Side-chain replacements in a minibinder against a CatA-like O-acetyltransferase

The target was a CatA-like O-acetyltransferase from Enterococcaceae.

Target sequence: MEFIKINLDTWNRKEHYEHFNALASCSFNVTEKIDITDLISFLKRNQINFYPAYLYLVSKSVNEIKELRMTILDGELGYYSVSNPSYTVFNKQENIFYSLVTEYNDDFELFLATYYQDNKLHKNSKRLSPQNKIGPNTINISSLPWVNFSAFDINLKYDDYLQPIITNGKYVVEQDFLIMPLSIRVNHSVTDGYHVGLFFERFKDNIRELIKNSYLTHR

Starting binder: NNKYEDMIEFLEEQIEWAEEAKKGEGVYYGGLSKEELEEMIEDFEEQIEYLEARLAEAEAAAQ

Folding the sequences together gives this model.
């Protein structure tokens, strides 16, 4: 993992950054309904659990867009070369949650193996953050699988958090399709509607690529 | 399996995990109240009934 500084003197969004950073709080949320029907069929045929595949697809899409990996480190604006999904797991015995981070890998099978190893190692953790060597390069991934939302809105009191928050909702059948609402919250100082649109396009493209490439890799 | 069967199995899986959470078992859906889990299960059951009707129509049309 590497932190890559933005050279503000040459960055084409310098004026945008300075403009939105001067506002008291400027973030926005966008929600899109994602057709996951073909993904579900692929995962069932290959005996792959949905949630780690979902984490992979979100992480892959974020790792293709540097504006979704931006932060301030030691007073300097920059972005991480790679960011890893941070997600929650519930400890029902203690009625508390804990957070896990799984290292992103472009190789889907390696990502799945890492996900299962992380979950096995820390099963039923009583520690909020049971992993010892977690870097700051994370993607905040949330889930509200009981909420059928068409719009989702997160507002922070002090909006100096530059990284996205990505949330999925309740699975809903619409006619012949299984639909999942997917929301992204971004900070406008580093992210525009263009980057949000690109995230949703890459997410949908990455579903198609996952299905296609797995056939080719299983020869 | 066709797509209707895959969707039905997926929702059945979600119901199974919600039932485990109601019993204080499993990690998925564990943060939800019993009432929230029961509502979610009922909704998924209604969606499965819809899909089963669609599956039956598709099987009849293939005859």
């Amino acid at each position: 993992m590497e932190f890559i500084k933005i050279n503000l003197d040459t960055w084409n969004r310098k004026e945008h950054y300075e403009h939105f950073n001067a506002l008291a709080s400027c973030s926005f949320n966008v929600t899109e309904k994602i057709d996951i029907t073909d993904l579900i069929s692929f995962l069932k045929r290959n005996q792959i659990n949905f949630y780690p595949a979902y984490l992979y697809l979100v992480s892959k899409s974020v790792n293709e867009i540097k504006e979704l990996r931006m932060t301030i480190l030691d007073g300097e604006l920059g972005y991480y070369s790679v960011s890893n999904p941070s997600y929650t797991v519930f400890n029902k015995q203690e009625n508390i949650f804990y957070s896990l981070v799984t290292e992103y890998n472009d190789d889907f099978e390696l990502f799945l193996a890492t996900y299962y190893q992380d979950n096995k190692l820390h099963k039923n953790s009583k520690r909020l953050s049971p992993q010892n060597k977690i870097g700051p390069n994370t993607i905040n991934i949330s889930s509200l699988p009981w909420v059928n939302f068409s719009a989702f809105d997160i507002n922070l009191k002090y909006d100096d958090y530059l990284q996205p928050i990505i949330t999925n909702g309740k699975y809903v059948v619409e006619q012949d399709f299984l639909i999942m609402p997917l929301s992204i919250r971004v900070n406008h100082s580093v992210t525009d509607g263009y980057h949000v649109g690109l995230f949703f396009e890459r997410f949908k493209d990455n579903i198609r690529e996952l299905i296609k490439n797995s056939y080719l890799t299983h020869r | 399996n066709n797509k209707y069967e895959d969707m039905i199995e997926f929702l059945e899986e979600q119901i199974e995990w919600a039932e485990e959470a109601k019993k204080g078992e499993g990690v998925y859906y564990g943060g939800l109240s019993k009432e929230e889990l029961e509502e979610m299960i009922e909704d998924f059951e209604e969606q499965i009934e819809y899909l089963e009707a669609r599956l039956a129509e598709a099987e009849a049309a293939a005859q």

All structures and binding outcomes described here were predicted by computer, and none was measured.

The first variant, Y4->F/A21->L/S33->T, was predicted to help binding and became the template. In the binder's first helix, A21 had only grazed target K92, whereas leucine reached target F90, plausibly adding hydrophobic burial. F4 still lay against target D176 without tyrosine's hydrogen bond, and loop position 33 had no lasting contact either way. The whole binder also shifted, further obscuring which replacement mattered.

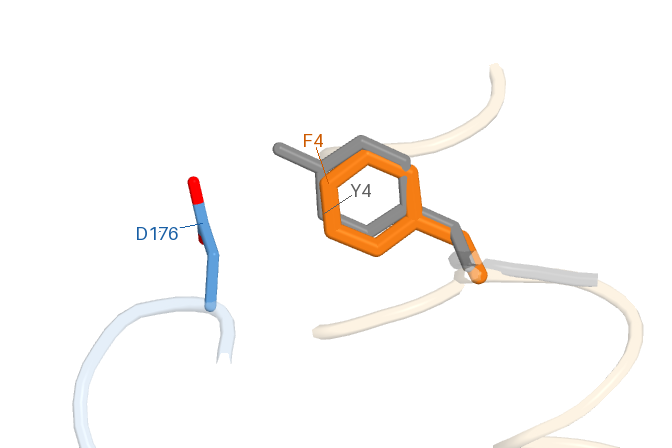
Y4->F beside target D176, with the old side chain gray, the new one orange and the target's residues blue. Each close-up shows one of several predicted models, with close polar atoms joined by dashes; some don't hold up in repeat predictions, and the text doesn't count them.

With D6->L/Y28->R/F44->W applied, predicted binding was reduced. Leucine stayed against target S41 but lacked aspartate's hydrogen bond to it, and arginine gave up the packing of Y28 against target F90 and N95. These losses may have outweighed a new hydrogen bond from W44 to the backbone of target Y171.

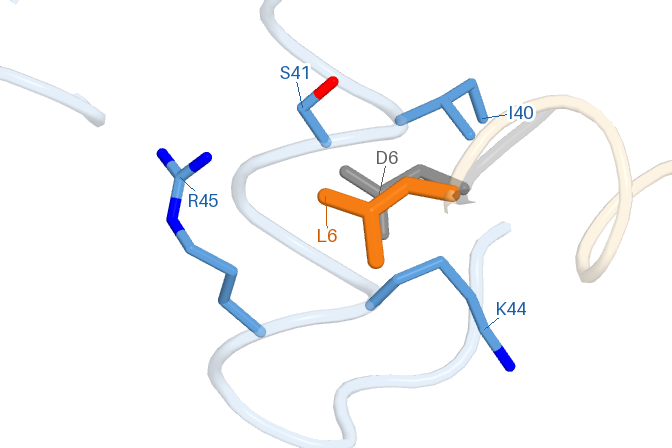
D6->L among target I40, S41, K44 and R45.

The modelled effect of E20->Q/Q47->R was a large loss of target engagement. E20 had merely brushed target K92, but Q47, in the second helix, had hydrogen-bonded to the backbone of target V173. The longer, charged arginine may have fitted poorly there, although no reliable complex emerged to show it.

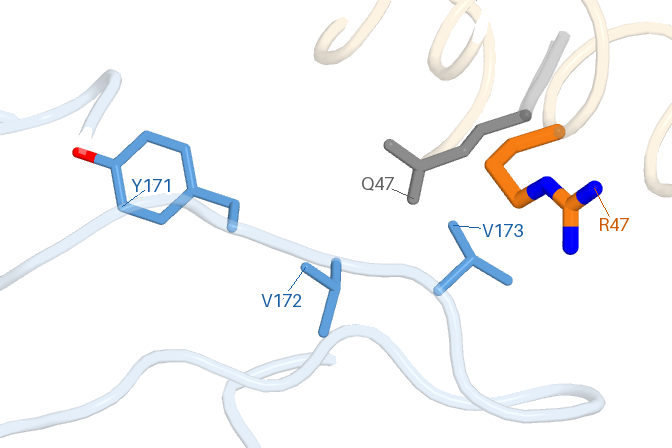
Q47->R near target Y171, V172 and V173.

Variant E20->I/E36->A was expected to bind more tightly and became the template. Isoleucine settled against target K92, whose long hydrocarbon stem can accept a nonpolar neighbour. Alanine lightly touched target W146, where glutamate had made no lasting contact.

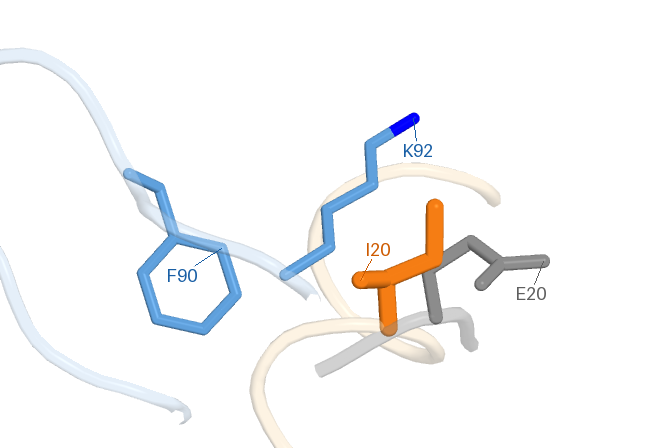
E20->I beside target F90 and K92.

When E13->D/G31->F/F44->N was introduced, the predicted complex was much weaker. Aspartate, one carbon shorter than glutamate, lost the salt bridge to target K44. N44 hydrogen-bonded to target K170 but surrendered the ring's packing against target K170 and Y171. F31 found no stable partner, and neighbouring binder loop residues lost contacts with target F97 and W146, perhaps because the loop needed glycine's flexibility.

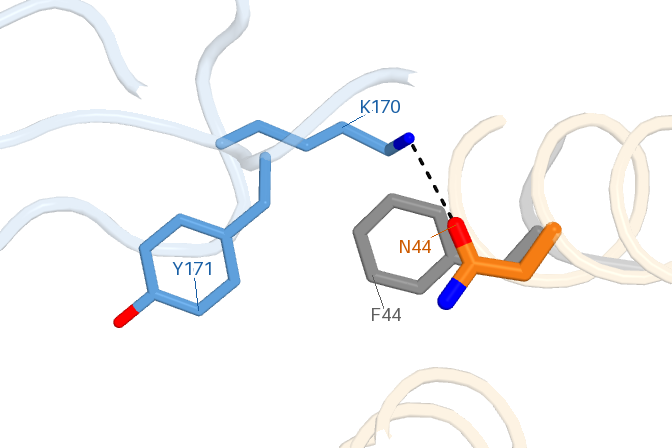
F44->N beside target K170 and Y171.

Relative to the template, F10->W/L21->Y/Y29->F greatly weakened the computed association, and the binder could not be placed with confidence. F10 had nestled among target I40, F50, Y171 and L178, a hydrophobic pocket possibly too small for tryptophan. However, the contacts of L21 with target F90, and of Y29 with target F97 and W146, were also at stake.

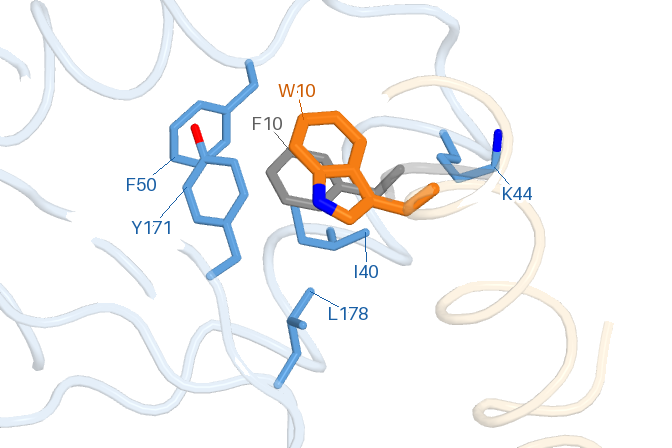
F10->W among target I40, K44, F50, Y171 and L178.

The pair G30->Y/M40->F seemed to hurt binding in the model. Tyrosine reached target L144 but lost glycine's backbone hydrogen bond to target W146. Phenylalanine kept methionine's contacts with target P145 and W146 and added K170. Extra aromatic surface apparently did not make up for the disturbance.

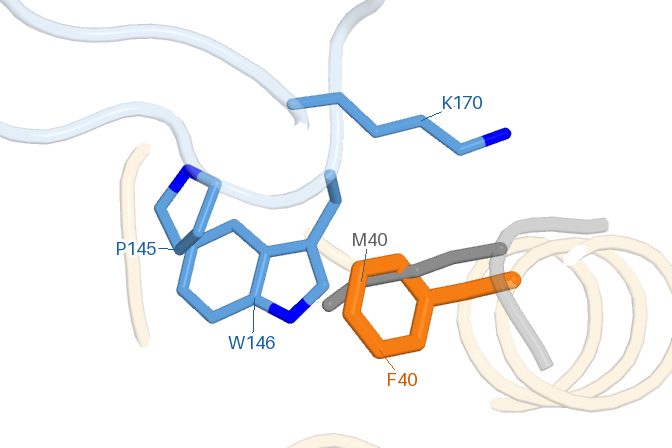
M40->F beside target P145, W146 and K170.

With K3->R/F44->Y applied, predicted binding was about the same, and the template was kept. Tyrosine preserved the ring's packing and added a hydrogen bond to the backbone of target Y171. Arginine exchanged lysine's hydrogen bond to the backbone of target D176 for glancing contacts, so a gain and a loss may have cancelled.

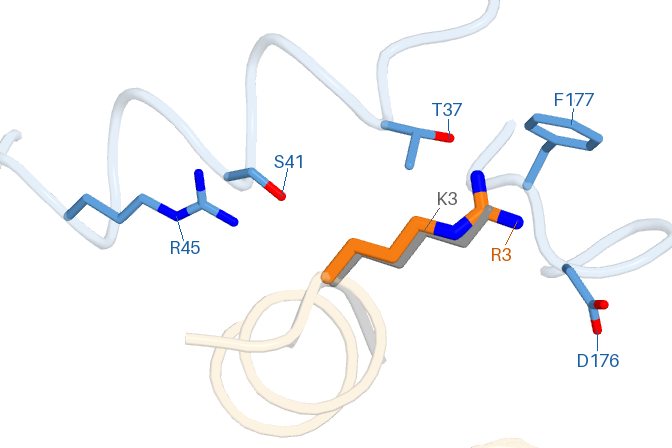
K3->R near target T37, S41, R45, D176 and F177.

Modelled engagement after L21->W/K23->F/Y50->A was comparable to that of the template, which again stayed. Tryptophan extended beyond target F90 to F97, P145 and W146, while F23 only skimmed target N95. Alanine removed the packing and hydrogen bonds of Y50 around target V173, Q175 and D176, possibly offsetting any benefit of the larger ring.

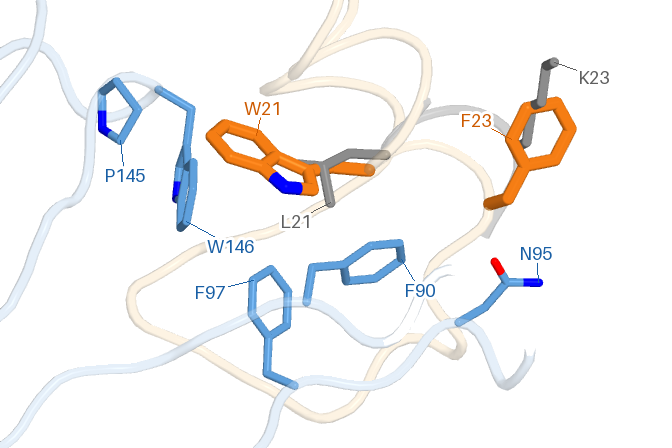
L21->W/K23->F near target F90, N95, F97, P145 and W146.

Variant D6->E/G24->A/G30->E was predicted to bind more tightly and became the template. E6 retained aspartate's contacts with target S41 and K44, and alanine rested against target N95, which glycine had scarcely reached. E30 added packing against target L144 and, unlike the earlier tyrosine, kept the backbone hydrogen bond to target W146. The loop may thus have gained contact without losing its anchor.

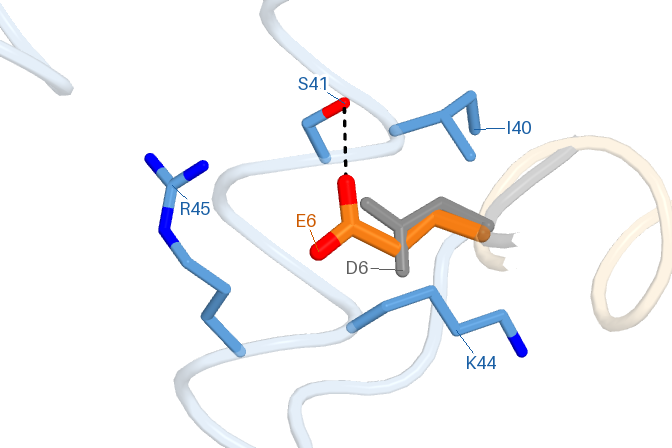
D6->E among target I40, S41, K44 and R45.

When F10->Y/Y50->R/R54->V was introduced, the computed complex was far weaker and had no dependable arrangement. Tyrosine would bring a hydroxyl into the hydrophobic pocket occupied by F10, arginine removed the ring lying on target V173, and valine could not reproduce the salt bridge from R54 to target D176. Any of these could have been costly.

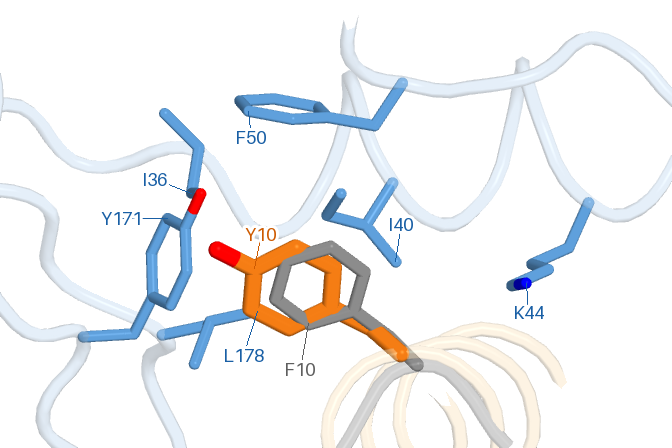
F10->Y overlaid on the template's pose, among target I36, I40, K44, F50, Y171 and L178.

Relative to the template, L11->D/E13->Q/L32->I sharply weakened the predicted association, leaving the binder's placement uncertain. Aspartate put a charge where leucine had bordered the nonpolar target V173 and L178, and glutamine removed the charge paired with target K44. Isoleucine altered the branching of a side chain that had rested on target W146.

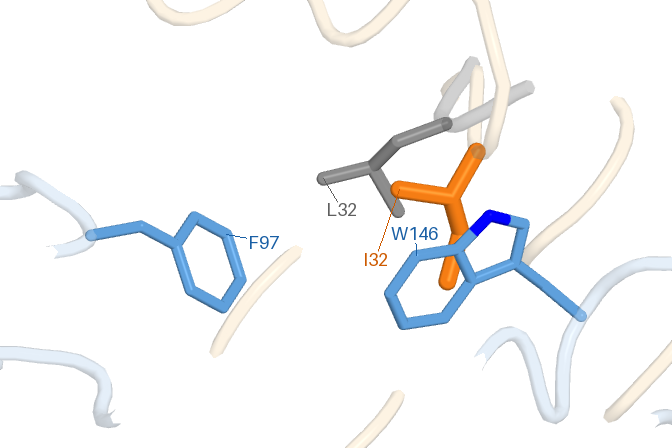
L32->I overlaid on the template's pose, beside target F97 and W146.

The combination N1->I/E30->Y/L32->F was predicted to hurt binding severely and gave no trustworthy structure. In the template, these positions had contacted target R45, L144 and W146, respectively. Two new rings may have crowded the binder loop, consistent with the earlier setback involving Y30.

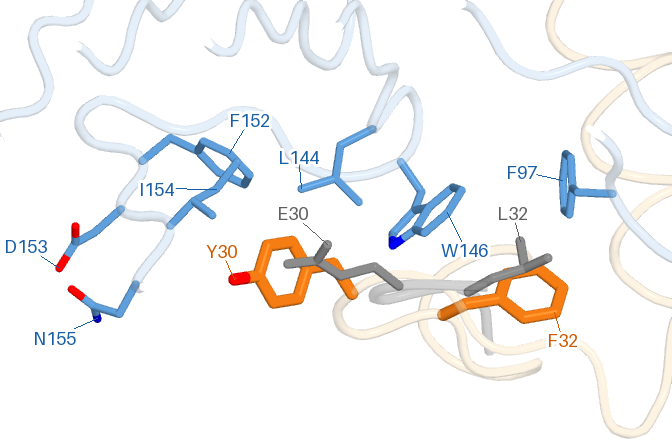
E30->Y/L32->F near target F97, L144, W146 and F152 through N155.

With E6->D/Y28->K/F44->Y applied, predicted binding was enhanced, and this variant became the template. Restoring D6 preserved the contacts with target S41 and K44, while lysine sacrificed only a faint touch on target F97. Y44 again hydrogen-bonded to the backbone of target Y171, this time with binder K3 retained, and binder M40 and D43 gained packing against target K170. The hydroxyl was a plausible contributor, though never tested alone.

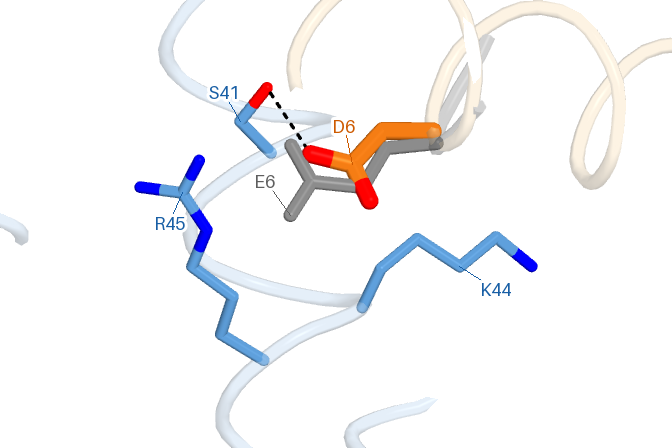
E6->D beside target S41, K44 and R45.

The computed effect of E30->P/L32->A was reduced engagement. Proline kept the backbone hydrogen bond to target W146 but lost contact with target L144. Alanine still met target W146, presumably covering less of its ring than leucine had.

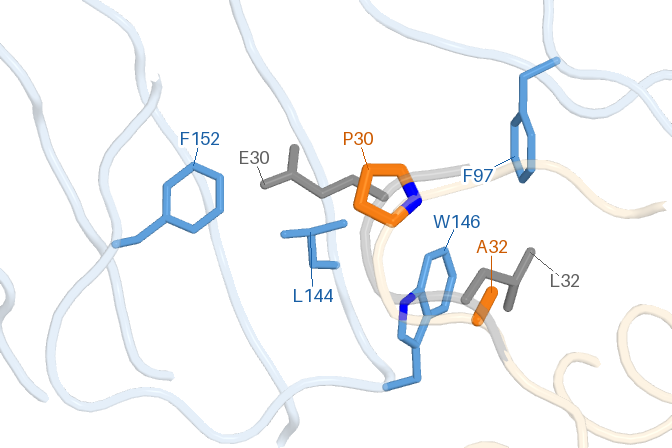
E30->P/L32->A near target F97, L144, W146 and F152.

Variant E30->D/Y44->I/R54->E was expected to bind more loosely than the template. D30 kept glutamate's contacts, which pointed to the other replacements. Isoleucine lost tyrosine's hold on target K170 and Y171, and E54 placed a negative charge beside target D176, where arginine had formed a salt bridge.

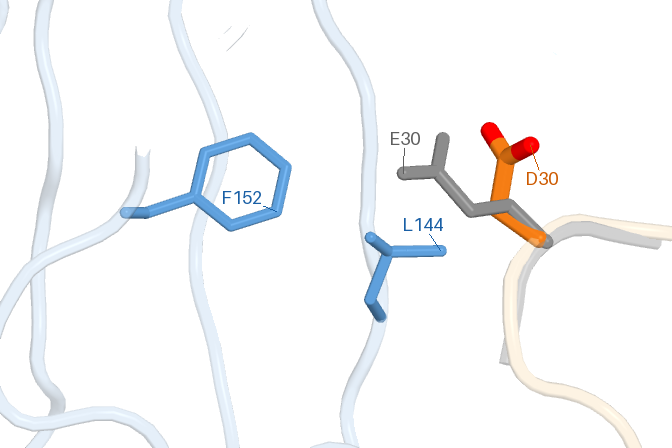
E30->D beside target L144 and F152.

The best design was therefore the template established by E6->D/Y28->K/F44->Y. It differed from the start by Y4->F/E20->I/A21->L/G24->A/Y28->K/G30->E/S33->T/E36->A/F44->Y and was predicted to bind far better, through a confidently modelled interface.

Final binder: NNKFEDMIEFLEEQIEWAEILKKAEGVKYEGLTKEALEEMIEDYEEQIEYLEARLAEAEAAAQ

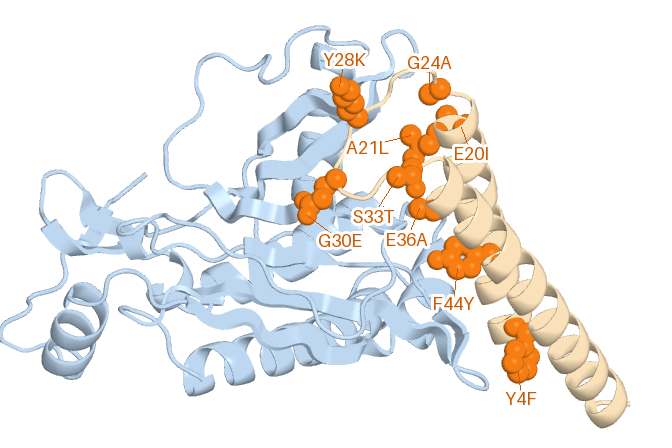
The final complex, with the target pale blue, the binder pale orange and side chains that differ from the start as orange spheres.

Because replacements always came in groups, preferences at single positions remained inferences. In the binder's first helix, the predictions favored a hydrophobic centre, with M7 against target V173, F177 and L178 and F10 in the pocket lined by target I40, F50, Y171 and L178. Flanking it were an acidic residue at position 6 for target S41 and glutamate at 13 for target K44. Nonpolar side chains at 20 and 21 suited target K92 and F90.

In the binder loop, the predictions favored A24 against target N95, Y29 and L32 against target W146, and a residue such as E30 that reached target L144 while keeping its backbone hydrogen bond. In the second helix, they favored M40 on target P145 and W146, Y44 and Q47 bonding to the target backbone at Y171 and V173, and a positive R54 opposite target D176. They argued against enlarging binder F10, putting a charge at 11, shortening or neutralizing E13, adding aromatic rings at 30 through 32, or removing the ring at 44.